Substitutions in a minibinder against a Leptopilina phosphodiesterase delta-like subunit

The target is retinal rod rhodopsin-sensitive cGMP 3',5'-cyclic phosphodiesterase subunit delta-like, from Leptopilina, possibly a single domain of it: MYSQCLQESLHFQVLWMRIRDVETQEILWESQEDMTFSEIEQRVEIPVTCGGIIREIKFSSFKTIPWFCMEQKLVFKGKDLNKWSFESSHSGEKTVTAMEIVRIPVDILSGEISMVTKFTVKDYIISINKLRFFRK

The starting design is an 85-residue minibinder: EELETVEIDRPISAKELAALIKELAGDDKVDVPEGAKRPEDVDPDLKLPMRFKATYDPAYQPRSWAAQQLLNYAAQVLEELEERQ

Co-folded model of the target and the binder:
Amino acid sequence: MYSQCLQESLHFQVLWMRIRDVETQEILWESQEDMTFSEIEQRVEIPVTCGGIIREIKFSSFKTIPWFCMEQKLVFKGKDLNKWSFESSHSGEKTVTAMEIVRIPVDILSGEISMVTKFTVKDYIISINKLRFFRK
Amino acid sequence: EELETVEIDRPISAKELAALIKELAGDDKVDVPEGAKRPEDVDPDLKLPMRFKATYDPAYQPRSWAAQQLLNYAAQVLEELEERQ
Repeated sequence: MYSQCLQESLHFQVLWMRIRDVETQEILWESQEDMTFSEIEQRVEIPVTCGGIIREIKFSSFKTIPWFCMEQKLVFKGKDLNKWSFESSHSGEKTVTAMEIVRIPVDILSGEISMVTKFTVKDYIISINKLRFFRK
Repeated sequence: EELETVEIDRPISAKELAALIKELAGDDKVDVPEGAKRPEDVDPDLKLPMRFKATYDPAYQPRSWAAQQLLNYAAQVLEELEERQ
């Protein structure tokens, strides 16, 4: 399942992640540490009135990856509110920025929602990170 | 109550993809970043090597959310195909 050998062999990296307010386009949060393998949930603060965010993720690999799968899910109290995935190729030594618009209903309380992003190659996890959203 | 799923697990023509996105979007507008290509902007018979799955609770995400994810992925696929040519 986990493959640090494969991740290191590909030199796969999440270069940065950002959360923007979908309405204002302002950066609400930007990663300050390596998000490629993050065991600790990162705290993301969003306005109390924020009903939606844009998640941006920039990643690279030194070697070409013929097929990878990126999966993202939004989790509320242990239940997946949504989950989506795609498969794609990645040309080596290029960077890619993927973005997603995610609705976060304003009536969901602070700390009740988390977001999990996972990259896999042939069912081996080469990257995983977790964000938890708090209202300020 | 019931989760809805949108799935593509075989190559799909740009024409079919554009029609699917339009159906999912309904009256809502879905967009891509400036300069990105849309399925309706390319050869309608171009086959796109897409594998995509979105599952969502319609109480929390509208169907047009799935349309938006699919359009974003399509733009990524189209960009990748252009680079390989």

The binder's third strand pairs, backbone to backbone, with the target strand from Leu81 to Glu87. Its second helix lies across target Trp84, Phe86 and Met99 to Ile101, and the loop before that helix meets target Leu81, Pro105 and Ile108.

All structures and binding changes here are computed predictions rather than measurements. Each round makes substitutions in the template, the best design so far.

In round 1, incorporating proline 49 to isoleucine and lysine 53 to arginine is predicted to reduce affinity sharply. Binder Pro49 only grazes target Trp67, and Lys53 pairs with target Ser85 through backbone atoms that arginine also has. The variant cannot be placed reliably, and these contacts do not explain why.

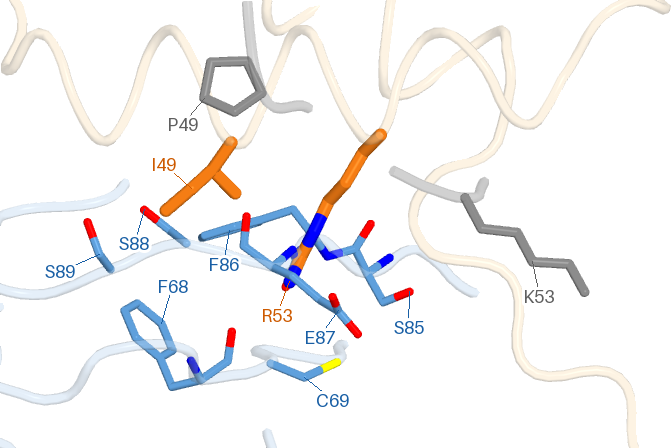
Lysine 53 to arginine and proline 49 to isoleucine on the template's pose, old side chains gray and new orange, with target Ser85 to Ser89 in blue. Here and below, any dashes link polar atoms that lie close in one sampled model; the text goes by what most predictions agree on, which may be fewer bonds.

In round 2, the arginine 51 to phenylalanine, asparagine 72 to glutamate variant is expected to lose much of its affinity. Binder Arg51 forms a salt bridge with target Glu87, and Asn72 hydrogen-bonds to the backbone of target Met99. No dependable pose emerges. Phenylalanine is uncharged and glutamate cannot donate a hydrogen bond, so either could be responsible.

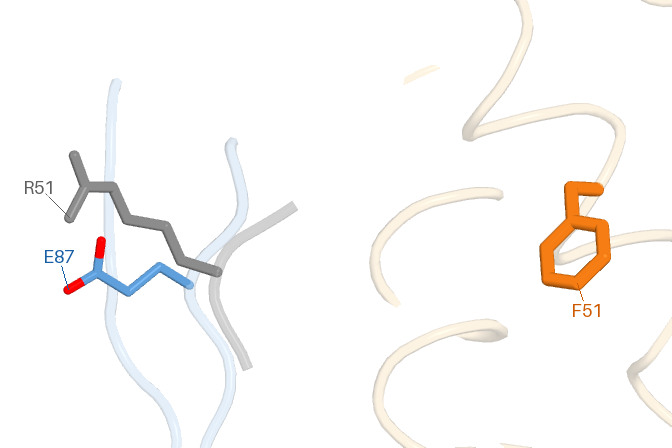
Arginine 51 to phenylalanine on the template's pose, beside target Glu87.

In round 3, modelling glutamine 69 to serine with arginine 84 to glutamate suggests roughly unchanged binding. Binder Gln69 rests against target Glu100 and bonds to the Ile101 backbone, whereas serine merely brushes target Trp84. Binder position 84 loses its hydrogen bond to target Ser89. These contacts seem dispensable here, and the template stays.

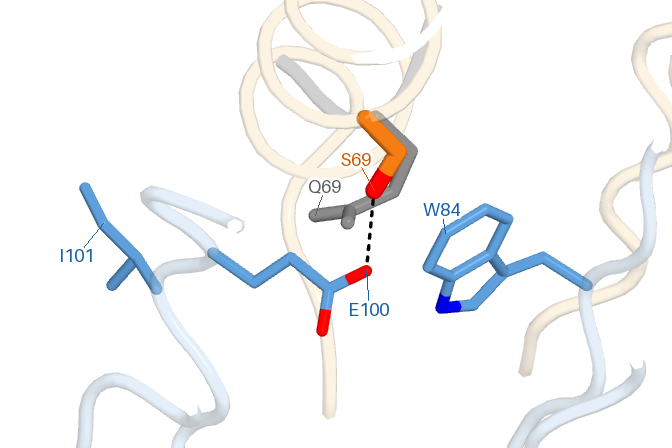
Glutamine 69 to serine, with target Trp84, Glu100 and Ile101.

In round 4, owing to threonine 55 to tryptophan and tyrosine 73 to lysine, the modelled complex weakens greatly. Binder Thr55 pairs with the target Lys83 backbone, while Tyr73 lies against target Phe86 and bonds to the Glu87 backbone. The new pose is uncertain, but a charge beside that nonpolar ring may be costly, as may the added bulk at 55.

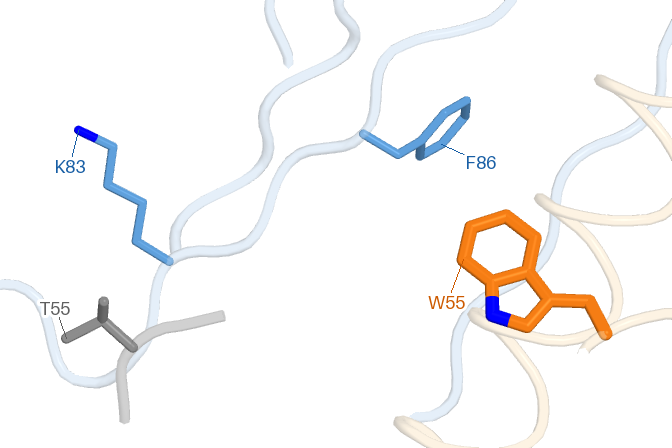
Threonine 55 to tryptophan on the template's pose, with target Lys83 and Phe86.

In round 5, incorporating proline 49 to leucine and alanine 54 to leucine is predicted to cut affinity severely. Binder Pro49 has little target contact, but Ala54 sits against target Trp84, where a branched side chain might fit poorly. Without a trustworthy pose, that cannot be separated from losing proline's rigidity in the loop.

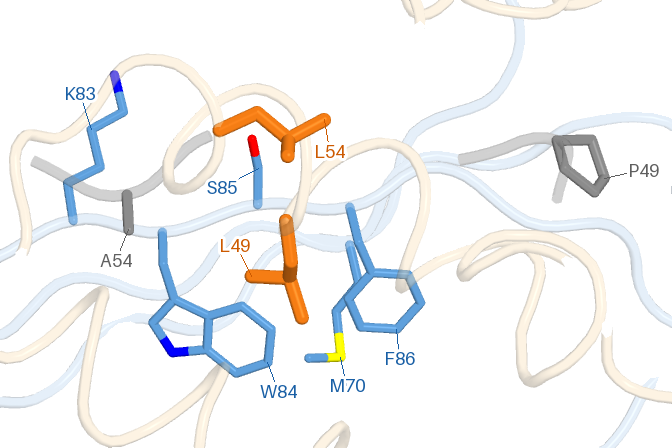
Alanine 54 and proline 49 to leucine on the template's pose, with target Met70 and Trp84.

In round 6, the phenylalanine 52 to glycine, tyrosine 73 to glutamine variant is expected to bind far more weakly. The two binder rings cover target Trp84 and Phe86, respectively, and the variant finds no settled position. Lost aromatic packing is a plausible cause, and glycine may also loosen the strand.

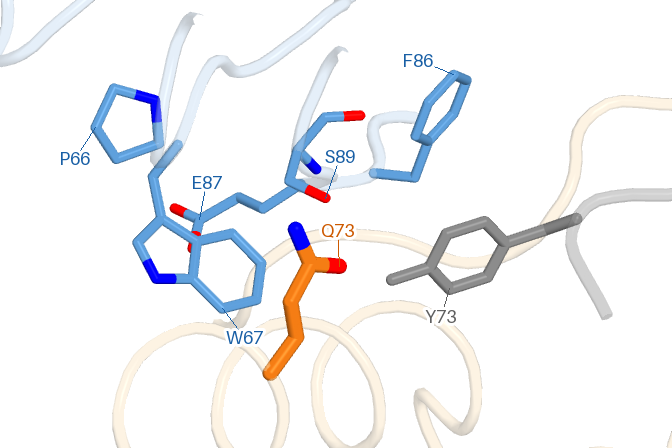
Tyrosine 73 to glutamine on the template's pose, with target Phe86 and Glu87.

In round 7, modelling tyrosine 60 to glutamate with glutamate 83 to histidine suggests poorer binding. Binder Tyr60 touches target Leu81, Pro105 and Ile108, and Glu83 leans on target Lys94. The new contacts are uncertain, but the nonpolar patch around position 60 probably suits a carboxylate badly.

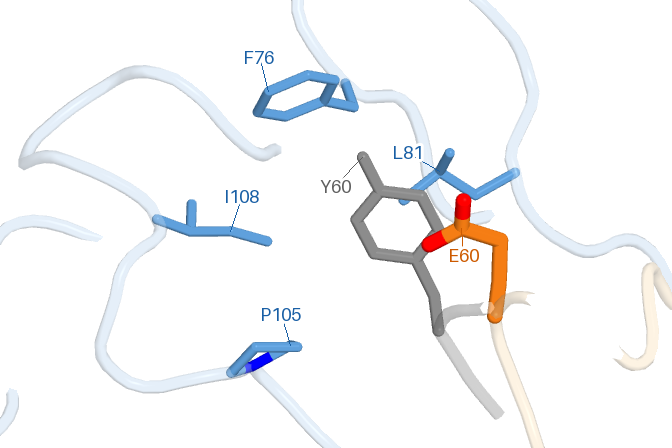
Tyrosine 60 to glutamate, with target Phe76, Leu81, Pro105 and Ile108.

In round 8, owing to arginine 51 to tryptophan and tryptophan 65 to threonine, the predicted complex weakens greatly. Besides removing the charge facing target Glu87, this takes away a binder ring that contacts target Asn82 and Trp84 and bonds to the Ile101 backbone. Threonine is probably too small to replace it, though no reliable pose confirms this.

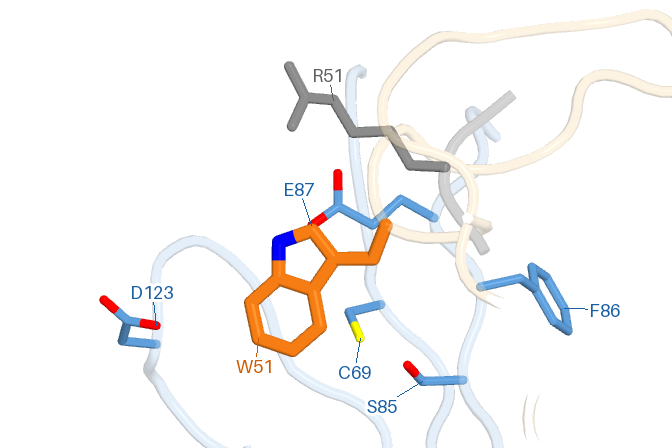
Arginine 51 to tryptophan on the template's pose, with target Ser85, Phe86 and Glu87.

In round 9, incorporating arginine 51 to leucine and phenylalanine 52 to histidine is predicted to reduce affinity steeply. The binder's placement becomes uncertain. Leucine may suit target Glu87 poorly, and the smaller, more polar histidine may cover target Trp84 less well.

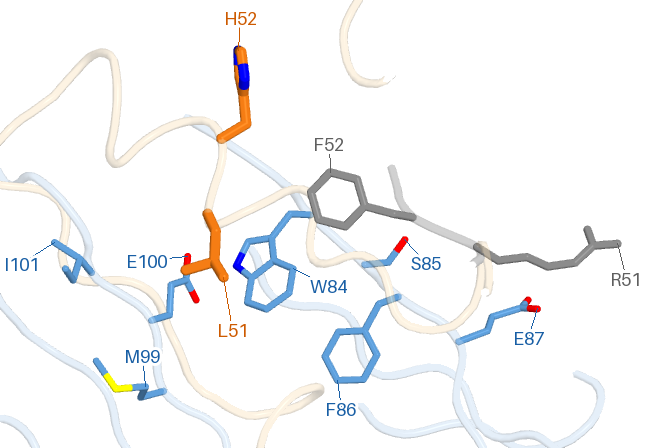
Arginine 51 to leucine and phenylalanine 52 to histidine on the template's pose, with target Trp84 and Glu87.

In round 10, the alanine 54 to phenylalanine, tyrosine 73 to asparagine variant is expected to gain a great deal of affinity, and it becomes the template. Binder Phe54 reaches target Asn82 as well as Trp84. Asn73 gives up tyrosine's bond to target Glu87 but still touches Phe86, and it both contacts and hydrogen-bonds to Trp84. Enlarging one side chain while shrinking the other may improve the fit around that tryptophan, though neither can be credited alone.

Elsewhere, binder Pro49 gains a backbone hydrogen bond to target Ser88, Met50 meets target Phe86, and Trp65 trades target Asn82 for Val102. Binder Arg51 loses its salt bridge, which therefore appears inessential.

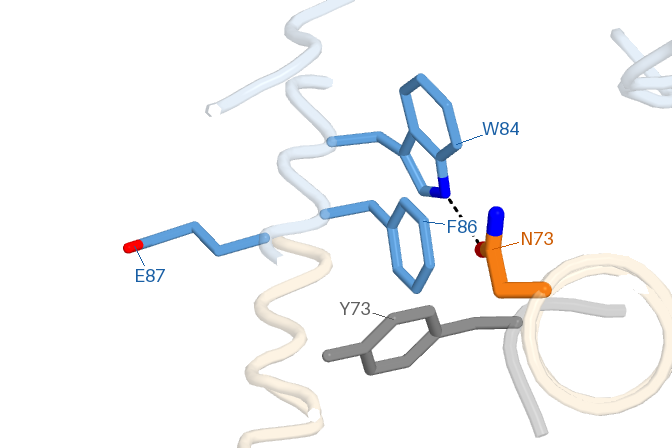
Tyrosine 73 to asparagine, with target Trp84, Phe86 and Glu87.

In round 11, modelling phenylalanine 54 to methionine with threonine 55 to isoleucine suggests much poorer binding. No firm pose results. Isoleucine could in principle keep the backbone bond to target Lys83, so the loss of a flat ring against target Asn82 and Trp84 is a plausible, unproven cause.

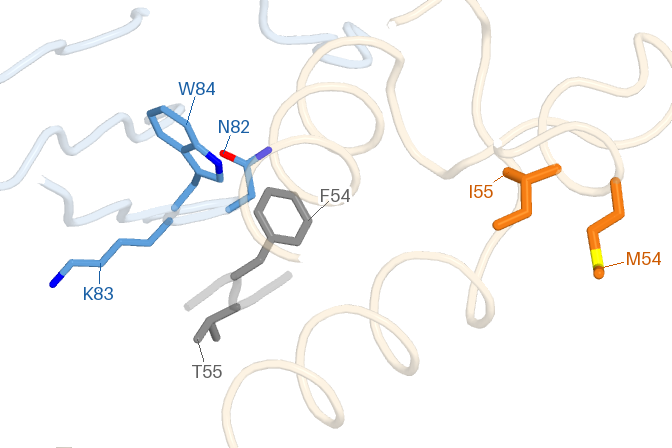
Threonine 55 to isoleucine and phenylalanine 54 to methionine on the template's pose, with target Asn82 to Trp84.

In round 12, owing to proline 33 to arginine and phenylalanine 52 to tyrosine, the computed complex becomes far weaker. Binder Arg33 loses proline's contact with target Met99, and binder Asn72 loses its bond to the same residue. Tyr52 leaves target Trp84 and only skims Ser85 and Phe86, perhaps because the added hydroxyl has no room.

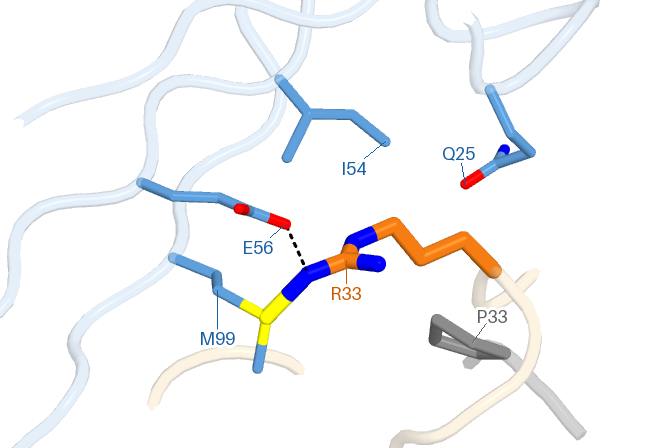
Proline 33 to arginine, with the template laid onto the new pose and target Gln25, Ile54, Glu56 and Met99.

In round 13, incorporating aspartate 41 to glycine and asparagine 73 to glutamine is predicted to reduce affinity. Binder position 41 makes no lasting target contact either way. Gln73 keeps target Phe86 but bonds to Glu100 instead of Trp84, and binder Gln76 comes off Phe86. The longer amide may disturb this packing, although glycine could also affect the fold.

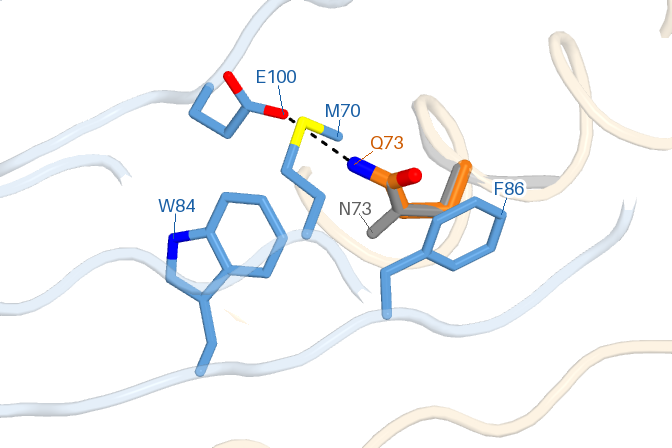
Asparagine 73 to glutamine, with target Trp84, Phe86 and Glu100.

In round 14, the tyrosine 60 to tryptophan, glutamine 76 to isoleucine variant is expected to gain affinity, and it becomes the template. Binder Trp60 keeps target Leu81 and Pro105, adds Leu74, Phe76, Ile108 and Ile113, and makes a further hydrogen bond to the Arg103 backbone. Binder Ile76 keeps target Phe86 and Val96 and adds Ala98. Both probably bury more nonpolar surface, so either may contribute.

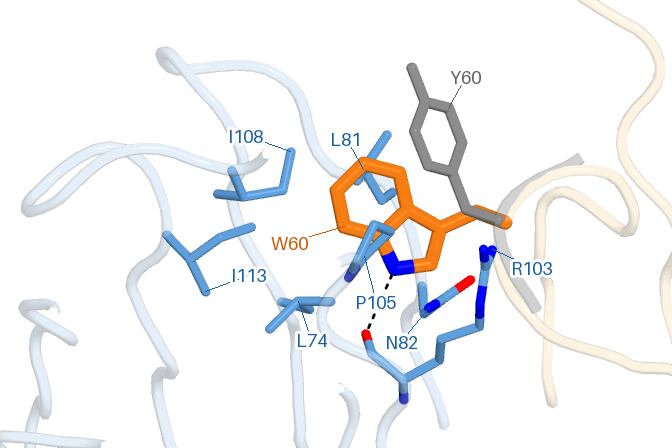
Tyrosine 60 to tryptophan, with target Leu74, Leu81, Arg103, Pro105, Ile108 and Ile113.

In round 15, modelling phenylalanine 52 to serine with glutamate 80 to glutamine suggests poorer binding. Binder Ser52 fails to reach target Trp84, and nearby Phe54 loses target Asn82 and Lys83. Gln80 retains the hydrogen bonds to target Ser91 but not the salt bridge with Lys94. Packing and charge may both matter.

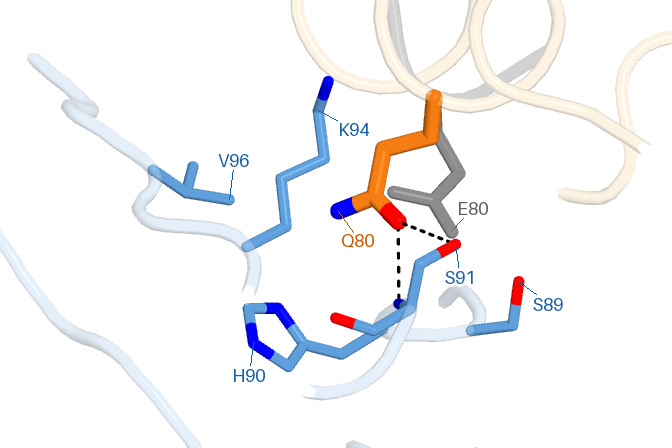
Glutamate 80 to glutamine, with target His90, Ser91 and Lys94.

In round 16, owing to proline 49 to tyrosine and asparagine 73 to glutamate, the modelled complex weakens severely. In the template, the Pro49 backbone bonds to target Ser88 and Asn73 rests on target Phe86. The variant has no convincing pose, possibly because of a charge beside that ring or an altered loop.

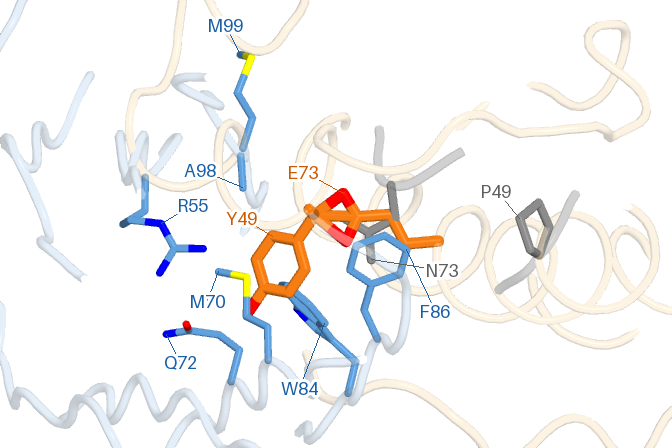
Asparagine 73 to glutamate and proline 49 to tyrosine on the template's pose, with target Trp84 and Phe86.

In round 17, incorporating methionine 50 to asparagine and tryptophan 60 to valine is predicted to reduce affinity sharply. Binder Val60 touches only target Pro105, leaving most of the nonpolar patch uncovered. Position 50 exchanges target Phe86 for contact with Glu87, including a hydrogen bond that apparently cannot offset the lost packing.

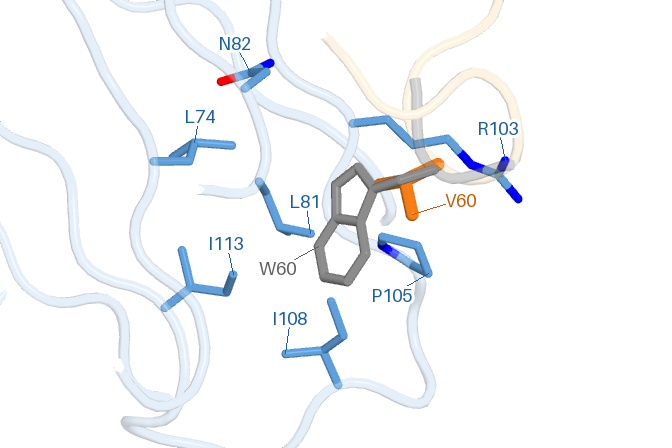
Tryptophan 60 to valine, with target Leu74, Leu81, Pro105, Ile108 and Ile113.

The best design comes from round 14, carries Phe54, Trp60, Asn73 and Ile76, and is predicted to bind far better than the start: EELETVEIDRPISAKELAALIKELAGDDKVDVPEGAKRPEDVDPDLKLPMRFKFTYDPAWQPRSWAAQQLLNNAAIVLEELEERQ

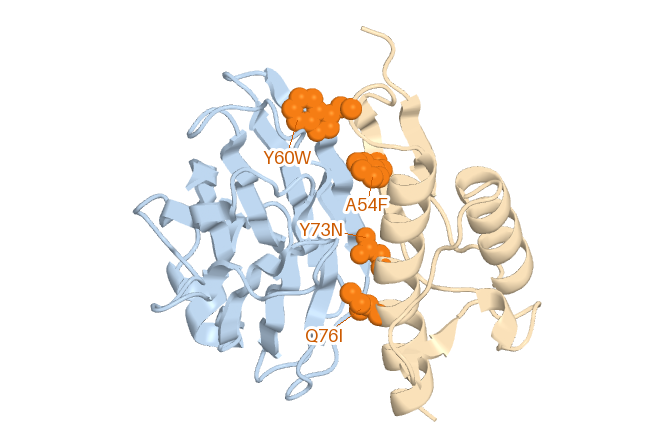
The final complex, target pale blue and binder pale orange, with side chains that differ from the start as orange spheres.

The predictions favor a binder strand paired with target Lys83 to Glu87, presenting phenylalanines at binder positions 52 and 54 to target Trp84. They also favor tryptophan at 60 for the nonpolar patch around target Leu81 and Ile108, and a compact, neutral Asn73 with nonpolar Met50 and Ile76 around target Phe86. At the edge, binder Glu80 and Glu83 complement target Lys94.

Because substitutions come in pairs, the cautions are inferences. The predictions disfavor replacing binder Pro49, Arg51 or Phe52, putting leucine or methionine at 54, using a small or acidic residue at 60, and placing a charge or the longer glutamine at 73.